Researcher: The target is the YokE-like PH domain-containing protein from Kocuria: MREDLTAACRPLGVIQRVVLREQLRRAEVLLDPAETVQVLAPGWWRGRRTLVVVTTSRLLLVRRELGCSTRDQVTYPLRGIGTLRVQACPPEGVRFRVSVGLDLEEFSVTRHVGLVEHALRGARS

The starting nanobody, numbered sequentially rather than by an antibody scheme, is: QVQLQESGGGLVQAGGSLRLSCAVSGINARTVSLYWYRQAPGKQRELVAIISLVGDIFYADSAKGRFTISRDNTKNTVYLQMDNLKPEDTAVYYCNAREDSDEYWGQGTQVTVSS

Predicted complex (target, then binder):
Amino acid sequence: MREDLTAACRPLGVIQRVVLREQLRRAEVLLDPAETVQVLAPGWWRGRRTLVVVTTSRLLLVRRELGCSTRDQVTYPLRGIGTLRVQACPPEGVRFRVSVGLDLEEFSVTRHVGLVEHALRGARS
Amino acid sequence: QVQLQESGGGLVQAGGSLRLSCAVSGINARTVSLYWYRQAPGKQRELVAIISLVGDIFYADSAKGRFTISRDNTKNTVYLQMDNLKPEDTAVYYCNAREDSDEYWGQGTQVTVSS
């Protein structure tokens, strides 16, 4: 596993690393050698448990389900994110709404909320 | 009108402690994420600590174990308790709040740590 991904996993704790192990493996395949992982966070996307990854260049949403779903992940370039709205939404956690071009994406983050917000806002110019 | 006002900076000997305050007006500090940054002369502004709108906390490596961020919702104020201060902690410390597309900064408070 990439050194930056390994380092970003440590704050998640053992339970979350086990729960998200398939999403972590998939994220490693999706990551570009030129980018660095800034934060990993557990969350929800379209009703399913999701690994949220923010790198120096992209936002990745990676769900657990494989093979049965037509779309188990999505990636967005950070430079294309227009607006970011953040709202507490118990019990799911914190809802993030981002615009990317003409798309509107929504996901929830349950831990590392402030760091995800920081990474998404700091990457925009 | 949103305003952030830092206070509590000053001169302190290495090993000492300071408590910074960020008084928030114009918004409810509980509904937004609040950040502490610092900027030493000639250096880029760097993140120190975050307390999110749900109370989730993050510390930069330089602050971990020595600094504590907290929020008092009855006073609409965020604190940064800084213990075991070192000369490299010398900087202007800024409070920052983010609400949707808006970003608010305080004017900063100087922290100087002498050896």

Modeller: Every structure and change in binding described here is predicted, not measured.

Researcher: Before I put Arg98Phe on the order sheet, is it expected to hurt binding?

Modeller: No, it is predicted to help greatly. In the binder's CDR3, Arg98 lies against the target's Arg121, putting like charges together. Phenylalanine instead nestles among target Leu84, Glu117, Arg121 and Arg124, probably relieving repulsion while burying more surface. Binder Asn96 also gains a hydrogen bond to target Arg121, and binder Ser101 bonds to the backbone of target Leu84. This becomes the best design so far.

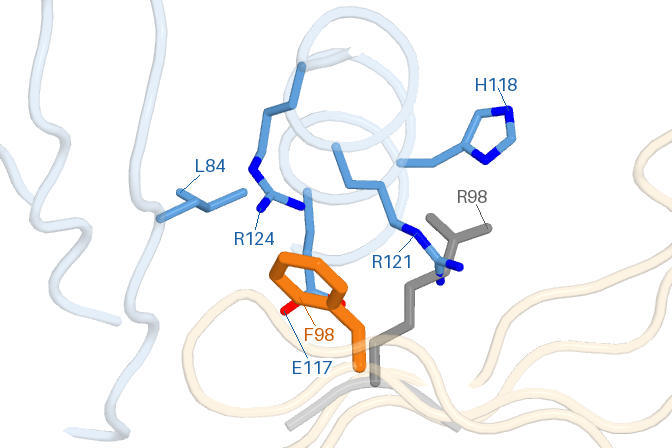
Arg98Phe beside target Leu84, Glu117, Arg121 and Arg124, with the old side chain gray, the new one orange and target residues blue. The close-ups each come from a single predicted structure, whose polar contacts are dashed; some don't hold up in repeat predictions, and the text doesn't count them.

Researcher: Is the Glu99Asp variant modelled as a stronger or weaker binder than the best design so far?

Modeller: A weaker one, so Glu99 stays. Neither side chain touches the target steadily, but the neighbouring Phe98 loses target Leu84 and Glu117, and binder Asn96 loses its hydrogen bond. The shorter side chain may act indirectly, by shifting CDR3.

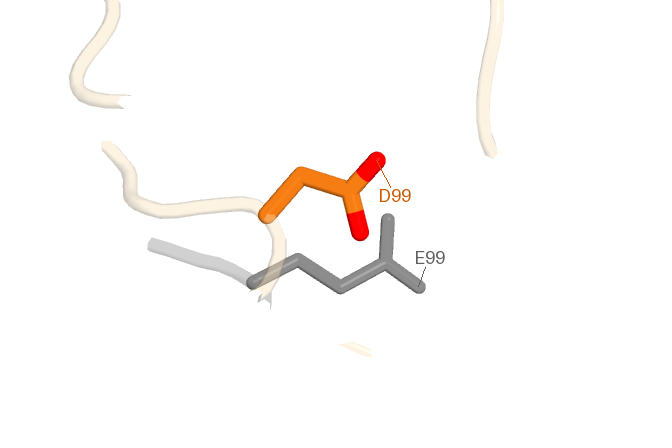
Glu99Asp, with no target residue close enough to be drawn.

Researcher: How would you describe the impact of Phe58Tyr on predicted binding?

Modeller: Negligible, most likely. Either ring at this CDR2 position rests on target Leu115, and the added hydroxyl finds no partner. The design keeps Phe58.

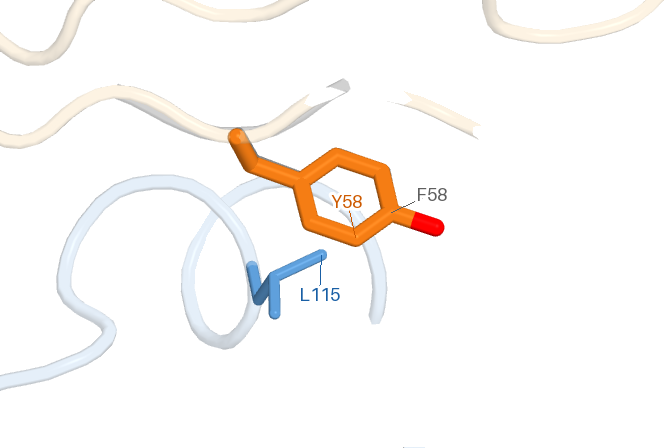
Phe58Tyr beside target Leu115.

Researcher: Is Phe58Thr bad news for modelled binding?

Modeller: No, it is about neutral, and is not carried forward. Threonine still reaches target Leu115, although binder Ile50 no longer does. An aromatic ring seems dispensable here.

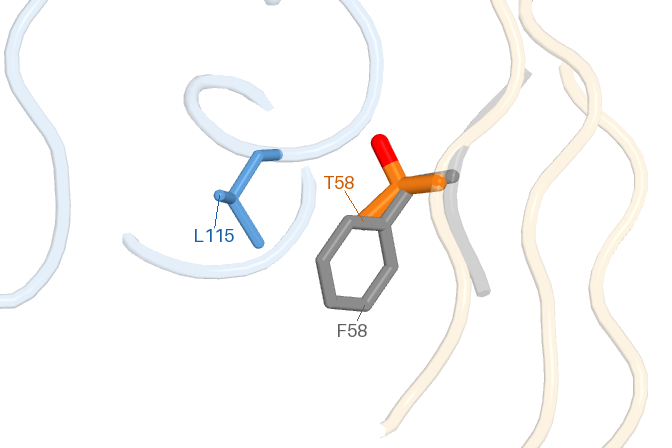
Phe58Thr next to target Leu115.

Researcher: How does the Phe58Leu variant compare with the best design so far in predicted affinity?

Modeller: It falls far short. Leucine keeps target Leu115 and adds His112, while over in CDR3, Ser101 loses its hydrogen bonds to target Leu84. That distant loss may matter, but the local contacts do not explain why leucine fares so much worse than threonine.

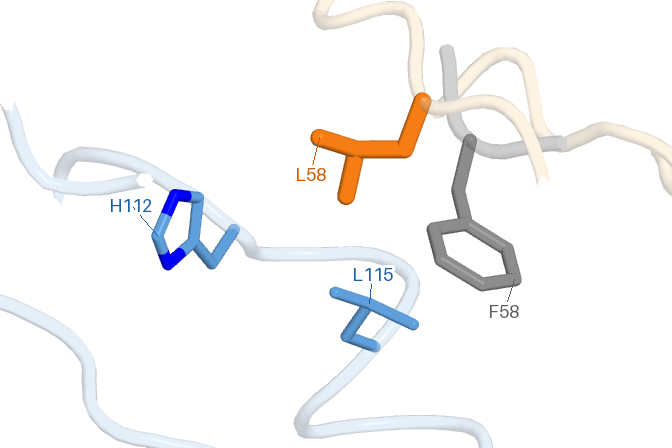
Phe58Leu with target His112 and Leu115.

Researcher: Do Tyr35Trp and Leu53Phe together leave binding intact?

Modeller: No, they are predicted to impair it severely. In CDR1, Tyr35 hydrogen-bonds to target Glu117 and touches His118 and Arg121; tryptophan lies against Glu117 and His118 without that bond. In CDR2, Phe53 covers the same target residues as leucine. Binder Asn96 and Phe98 also lose contacts. The missing hydroxyl is a plausible cause, though the pair cannot be separated.

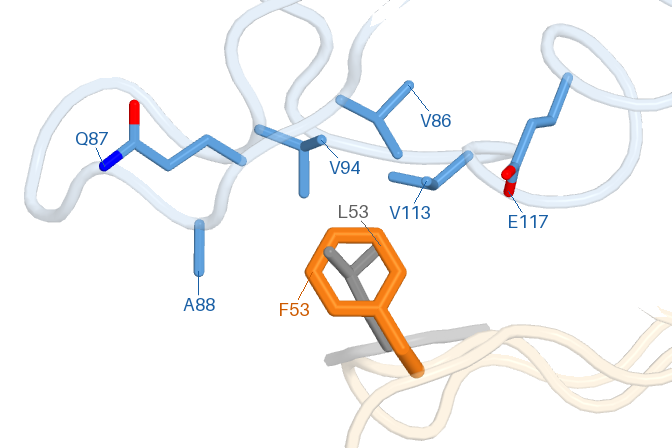
Leu53Phe among target Val86, Gln87, Ala88 and Val94.

Researcher: Before I order Tyr35Gly, Phe98Ile and Ser101Arg as one variant, do they hurt binding?

Modeller: Yes, predicted binding suffers greatly. The variant cannot be placed reliably on the target, so its contacts are unknown. It removes the binder rings that meet target Glu117 and Arg121, and adds positive charge where serine bonds to target Leu84 and Arg124. Any of these changes could contribute.

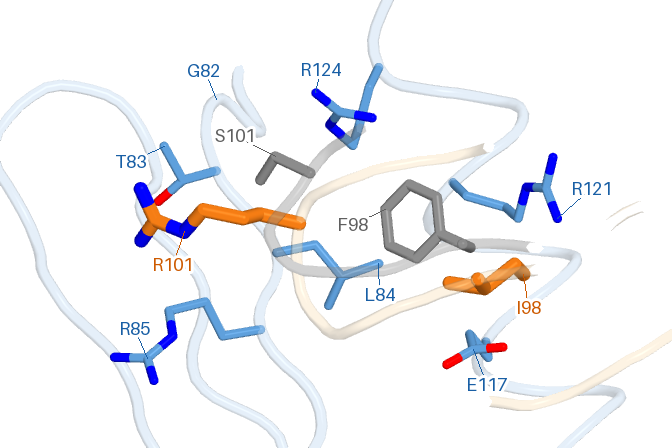
Ser101Arg and Phe98Ile laid onto the earlier design's pose, near target Leu84, Glu117, Arg121 and Arg124.

Researcher: Does Phe98Ile alone make a stronger binder or a weaker one?

Modeller: A much weaker one, by prediction. Isoleucine retains target Arg121 but misses Leu84, Glu117 and Arg124. Binder Ser101 loses its backbone pairing with target Leu84, and binder Glu103 its salt bridge to target Arg121. Being hydrophobic is apparently not enough: the broad ring seems to span this site better, and it stays.

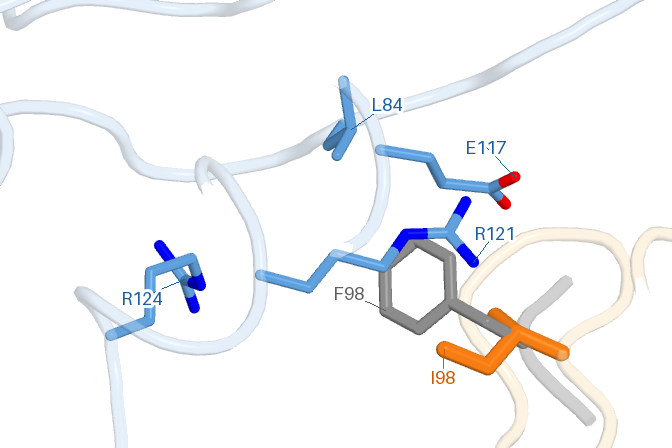
Phe98Ile with target Leu84, Glu117, Arg121 and Arg124.

Researcher: What impact is Ser101Phe expected to have on binding?

Modeller: Negative, most likely. Serine hydrogen-bonds to the target's Leu84 backbone and to Arg124. Phenylalanine lies across target Gly82, Thr83, Leu84 and Arg124 but makes none of those bonds. This strand of the target appears to reward hydrogen bonding over bulk.

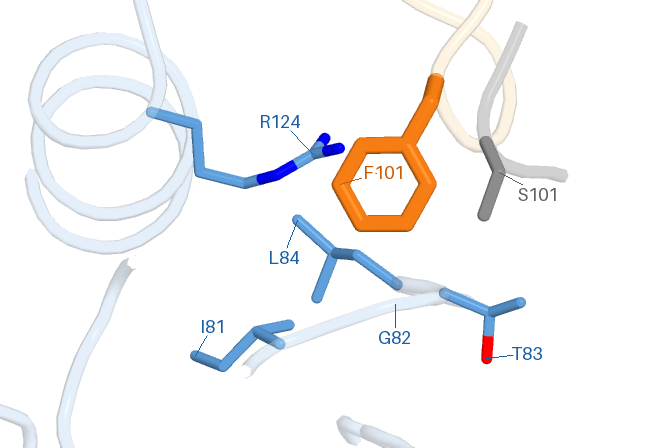
Ser101Phe alongside target Gly82, Thr83, Leu84 and Arg124.

Researcher: Frankly, is Ile50Arg with Val54Thr bad news?

Modeller: Yes, computed binding drops sharply, and no dependable arrangement of the complex emerges. In CDR2, Ile50 sits against the target helix at Gly114, Leu115 and His118, while binder Val54 touches target Val94. Charged or polar groups may suit these largely nonpolar contacts poorly, but neither mutation can be blamed alone.

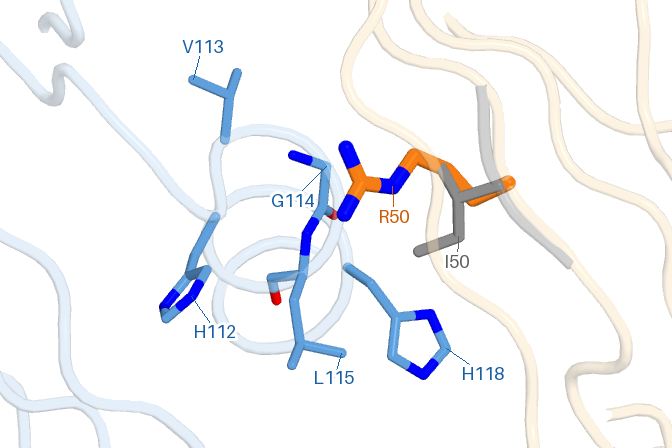
Ile50Arg laid onto the earlier design's pose, near target Gly114, Leu115 and His118.

Researcher: How does Ser33Asn with Ser101Asn compare with the best design so far?

Modeller: It outperforms it in predicted affinity, and both mutations are carried forward. In CDR1, Asn33 keeps serine's hydrogen bond to target Glu117 and also presses against that residue. Binder Asn101 preserves the bonds to target Leu84, bonds to Arg124 and newly touches Thr83. Binder Tyr35 gains a bond to the target's Gly114 backbone. Slightly larger polar side chains may add contact without sacrificing hydrogen bonds, though the credit belongs to the pair.

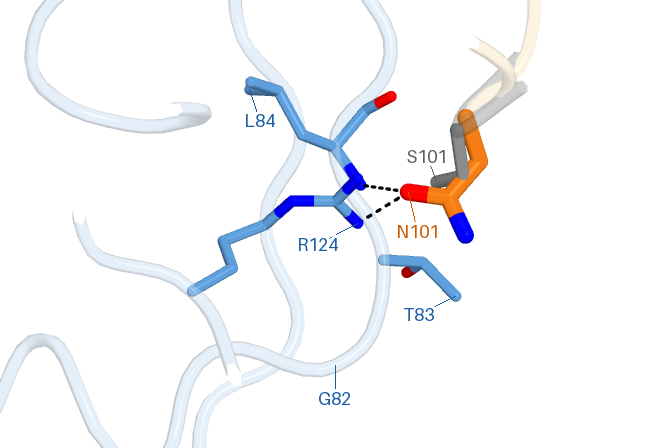
Ser101Asn beside target Thr83, Leu84 and Arg124.

Researcher: Does combining Val54Ile, Asp56Glu and Phe58Tyr leave predicted binding intact?

Modeller: Yes, and it improves it, making this the best design so far. Binder Glu56 keeps aspartate's hydrogen bonds to the backbone of target His112 and Val113, and adds a salt bridge to Arg111. Binder residue 54 moves from target Val94 to Val113, while residue 58 stays on Leu115. The longer acid's reach is an attractive explanation, but no variant isolates it.

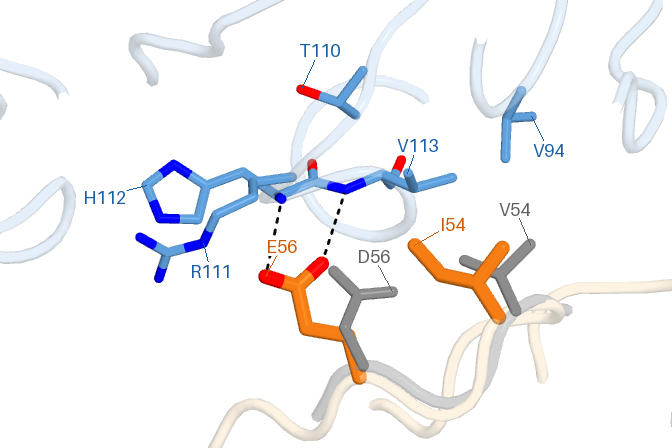
Asp56Glu and Val54Ile with target Val94, Arg111, His112 and Val113.

Researcher: Before Ile54Phe, Tyr58Gln and Asp100Glu go on the order sheet together, do they hurt binding?

Modeller: Yes, binding is expected to suffer. Binder Phe54 extends beyond target Val113 to Glu92, Gly93 and Val94. Binder Gln58 still meets target Leu115, and Glu100 in CDR3 keeps the salt bridge to target Arg85. However, binder Asn101 loses its backbone pairing with target Leu84, which may outweigh the extra contact.

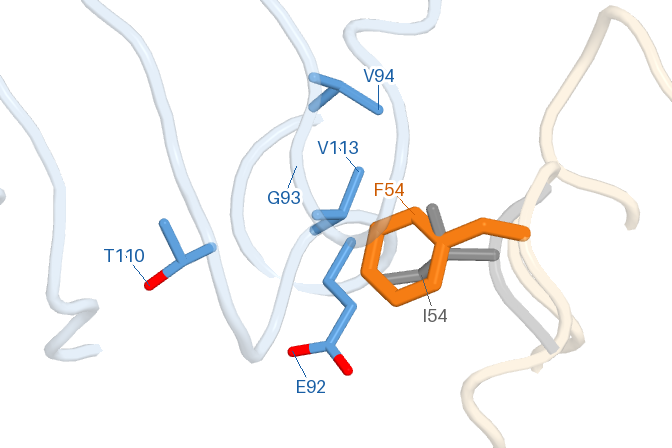
Ile54Phe among target Glu92, Gly93, Val94 and Val113.

Researcher: Which better describes Asn33Leu, a stronger predicted binder or a weaker one?

Modeller: A weaker one. Leucine adds target Val86 and Val113 to the contacts with Gly114 and Glu117, but cannot hydrogen-bond to Glu117 as serine and asparagine do. That acid probably needs a polar partner here, and Asn33 stays.

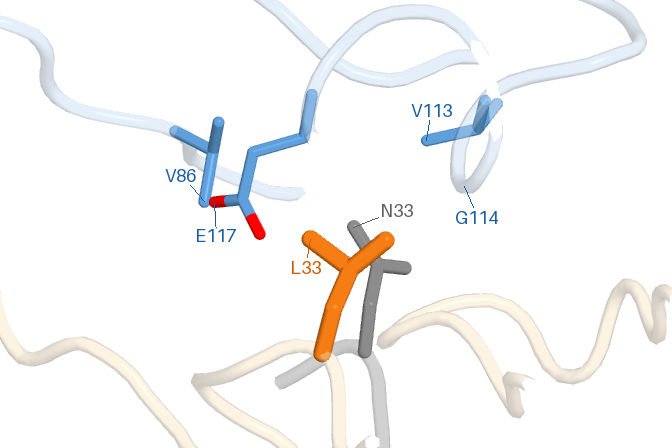
Asn33Leu with target Val86, Val113, Gly114 and Glu117.

Researcher: How would you describe the effect of Leu53Val on computed binding?

Modeller: Negligible, most likely. Valine touches target Ala88 and Val94 just as leucine does, so this patch seems to accept either aliphatic side chain. The design keeps Leu53.

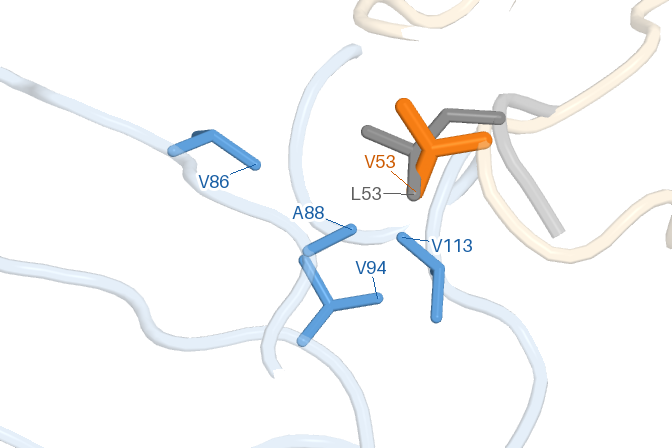
Leu53Val next to target Ala88 and Val94.

Researcher: Is Glu56Arg with Phe98Asn bad news for binding?

Modeller: Yes, the predicted loss is large. Binder Arg56 bonds to the backbone of target Thr110, but gives up the bonds to His112 and Val113 and faces Arg111 with a like charge instead of a salt bridge. Of the ring's former partners, binder Asn98 retains only target Arg121. Both changes plausibly cost something.

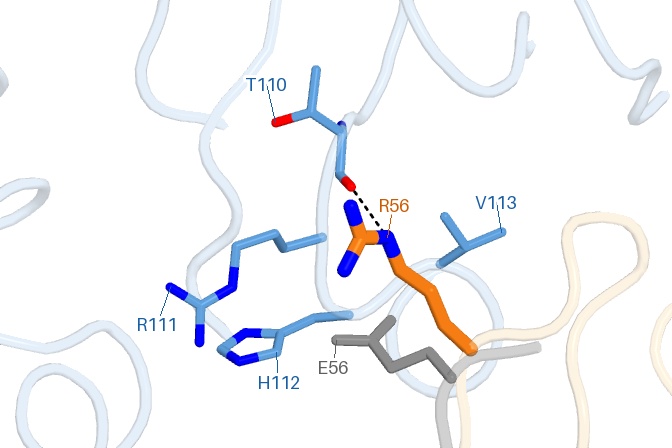
Glu56Arg beside target Thr110, Arg111, His112 and Val113.

Researcher: How does a variant with Tyr58Arg, Phe98Leu and Asn101Tyr compare with the best design so far?

Modeller: Its modelled affinity falls far short. Binder Arg58 keeps target Leu115 and bonds to His112, but brings positive charge near Arg111. Binder Leu98 misses target Arg124, and binder Tyr101 rests on target Gly82 and Thr83 without asparagine's hydrogen bonds. How the loss divides among them is unclear.

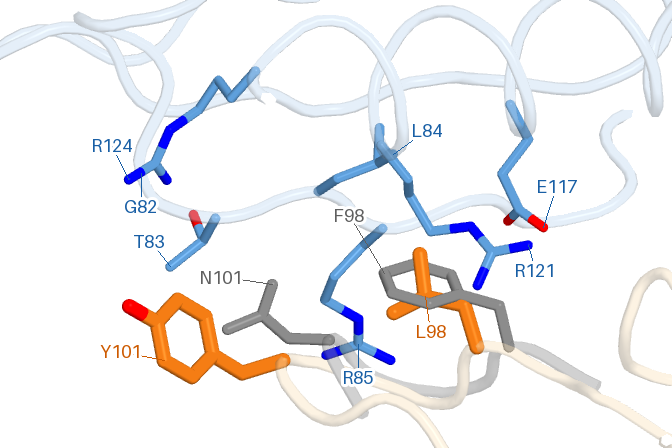
Asn101Tyr and Phe98Leu with target Gly82, Thr83, Leu84, Arg121 and Arg124.

Researcher: Do Leu53Val, Phe98Pro and Asp100Ser together leave binding intact?

Modeller: No, they are predicted to impair it. Binder Pro98 touches target Glu117 and Arg121 but not Leu84 or Arg124, and binder Ser100 trades the salt bridge with target Arg85 for a hydrogen bond. The backbone pairing with target Leu84 also disappears. Since Leu53Val alone is neutral, the CDR3 mutations are the likelier cause.

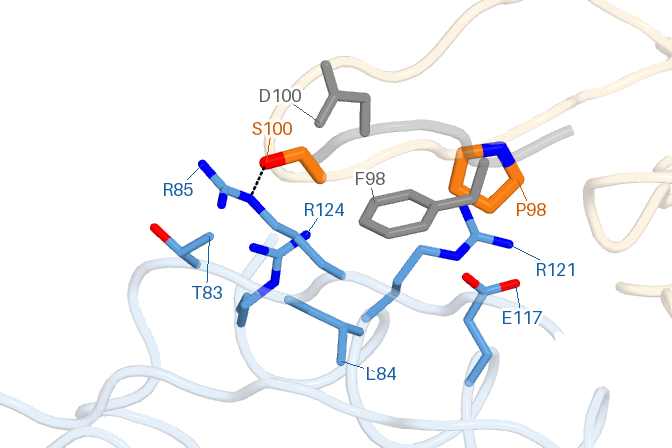
Phe98Pro and Asp100Ser near target Leu84, Arg85, Glu117 and Arg121.

Researcher: Before I order Tyr35His with Leu53His, does that pair hurt binding?

Modeller: Yes, predicted binding suffers badly, and the variant's placement is too uncertain to assign contacts. Histidine at binder position 35 may be too short to reproduce tyrosine's bonds to target Gly114 and Glu117. At 53, it may be too polar for target Ala88 and Val94.

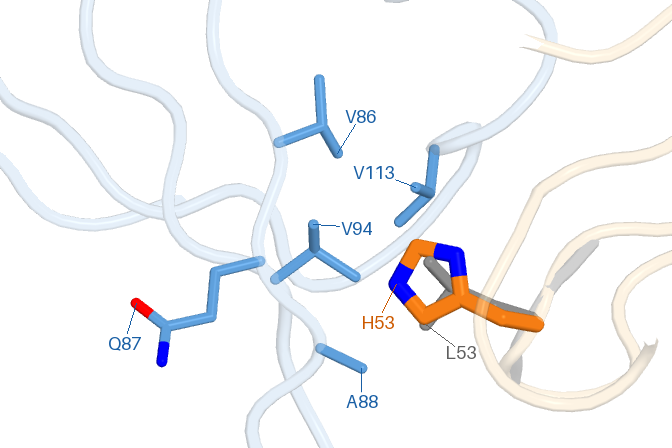
Leu53His among target Val86, Gln87, Ala88 and Val94.

Researcher: Which design comes out best overall?

Modeller: The one carrying Ser33Asn, Val54Ile, Asp56Glu, Phe58Tyr, Arg98Phe and Ser101Asn. It is predicted to bind far better than the starting nanobody, with a confidently modelled interface.

Its sequence is: QVQLQESGGGLVQAGGSLRLSCAVSGINARTVNLYWYRQAPGKQRELVAIISLIGEIYYADSAKGRFTISRDNTKNTVYLQMDNLKPEDTAVYYCNAFEDNDEYWGQGTQVTVSS

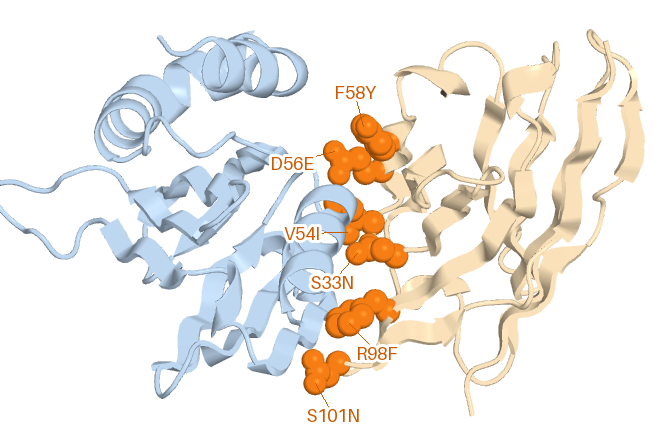
The whole final complex, with the target pale blue, the binder pale orange and side chains that differ from the start as orange spheres.

Researcher: What does this target want from a binder?

Modeller: In CDR3, the predictions favor phenylalanine at 98, spanning the target's strand at Leu84 and its helix at Glu117, Arg121 and Arg124. They favor a small polar residue at 101, such as asparagine, that preserves backbone pairing with target Leu84. Nearby, binder Asp100 pairs with target Arg85, and binder Asn96 and Glu103 engage target Arg121.

In CDR1, they favor hydrogen-bond donors for target Glu117, with asparagine at 33 and tyrosine at 35, while framework Tyr37 and Leu47 meet target His118. In CDR2, they favor aliphatic side chains at 50, 53 and 54, and glutamate at 56 facing target Arg111, although much of that evidence comes from combined mutations. Binder position 53 accepts leucine or valine, and 58 accepts phenylalanine, tyrosine or threonine but not leucine.

The predictions argue against placing positive charge near the target's arginines, trading hydrogen bonds for hydrophobic bulk at 33 or 101, or assuming that a binder residue without steady contacts, such as Glu99, is free to change.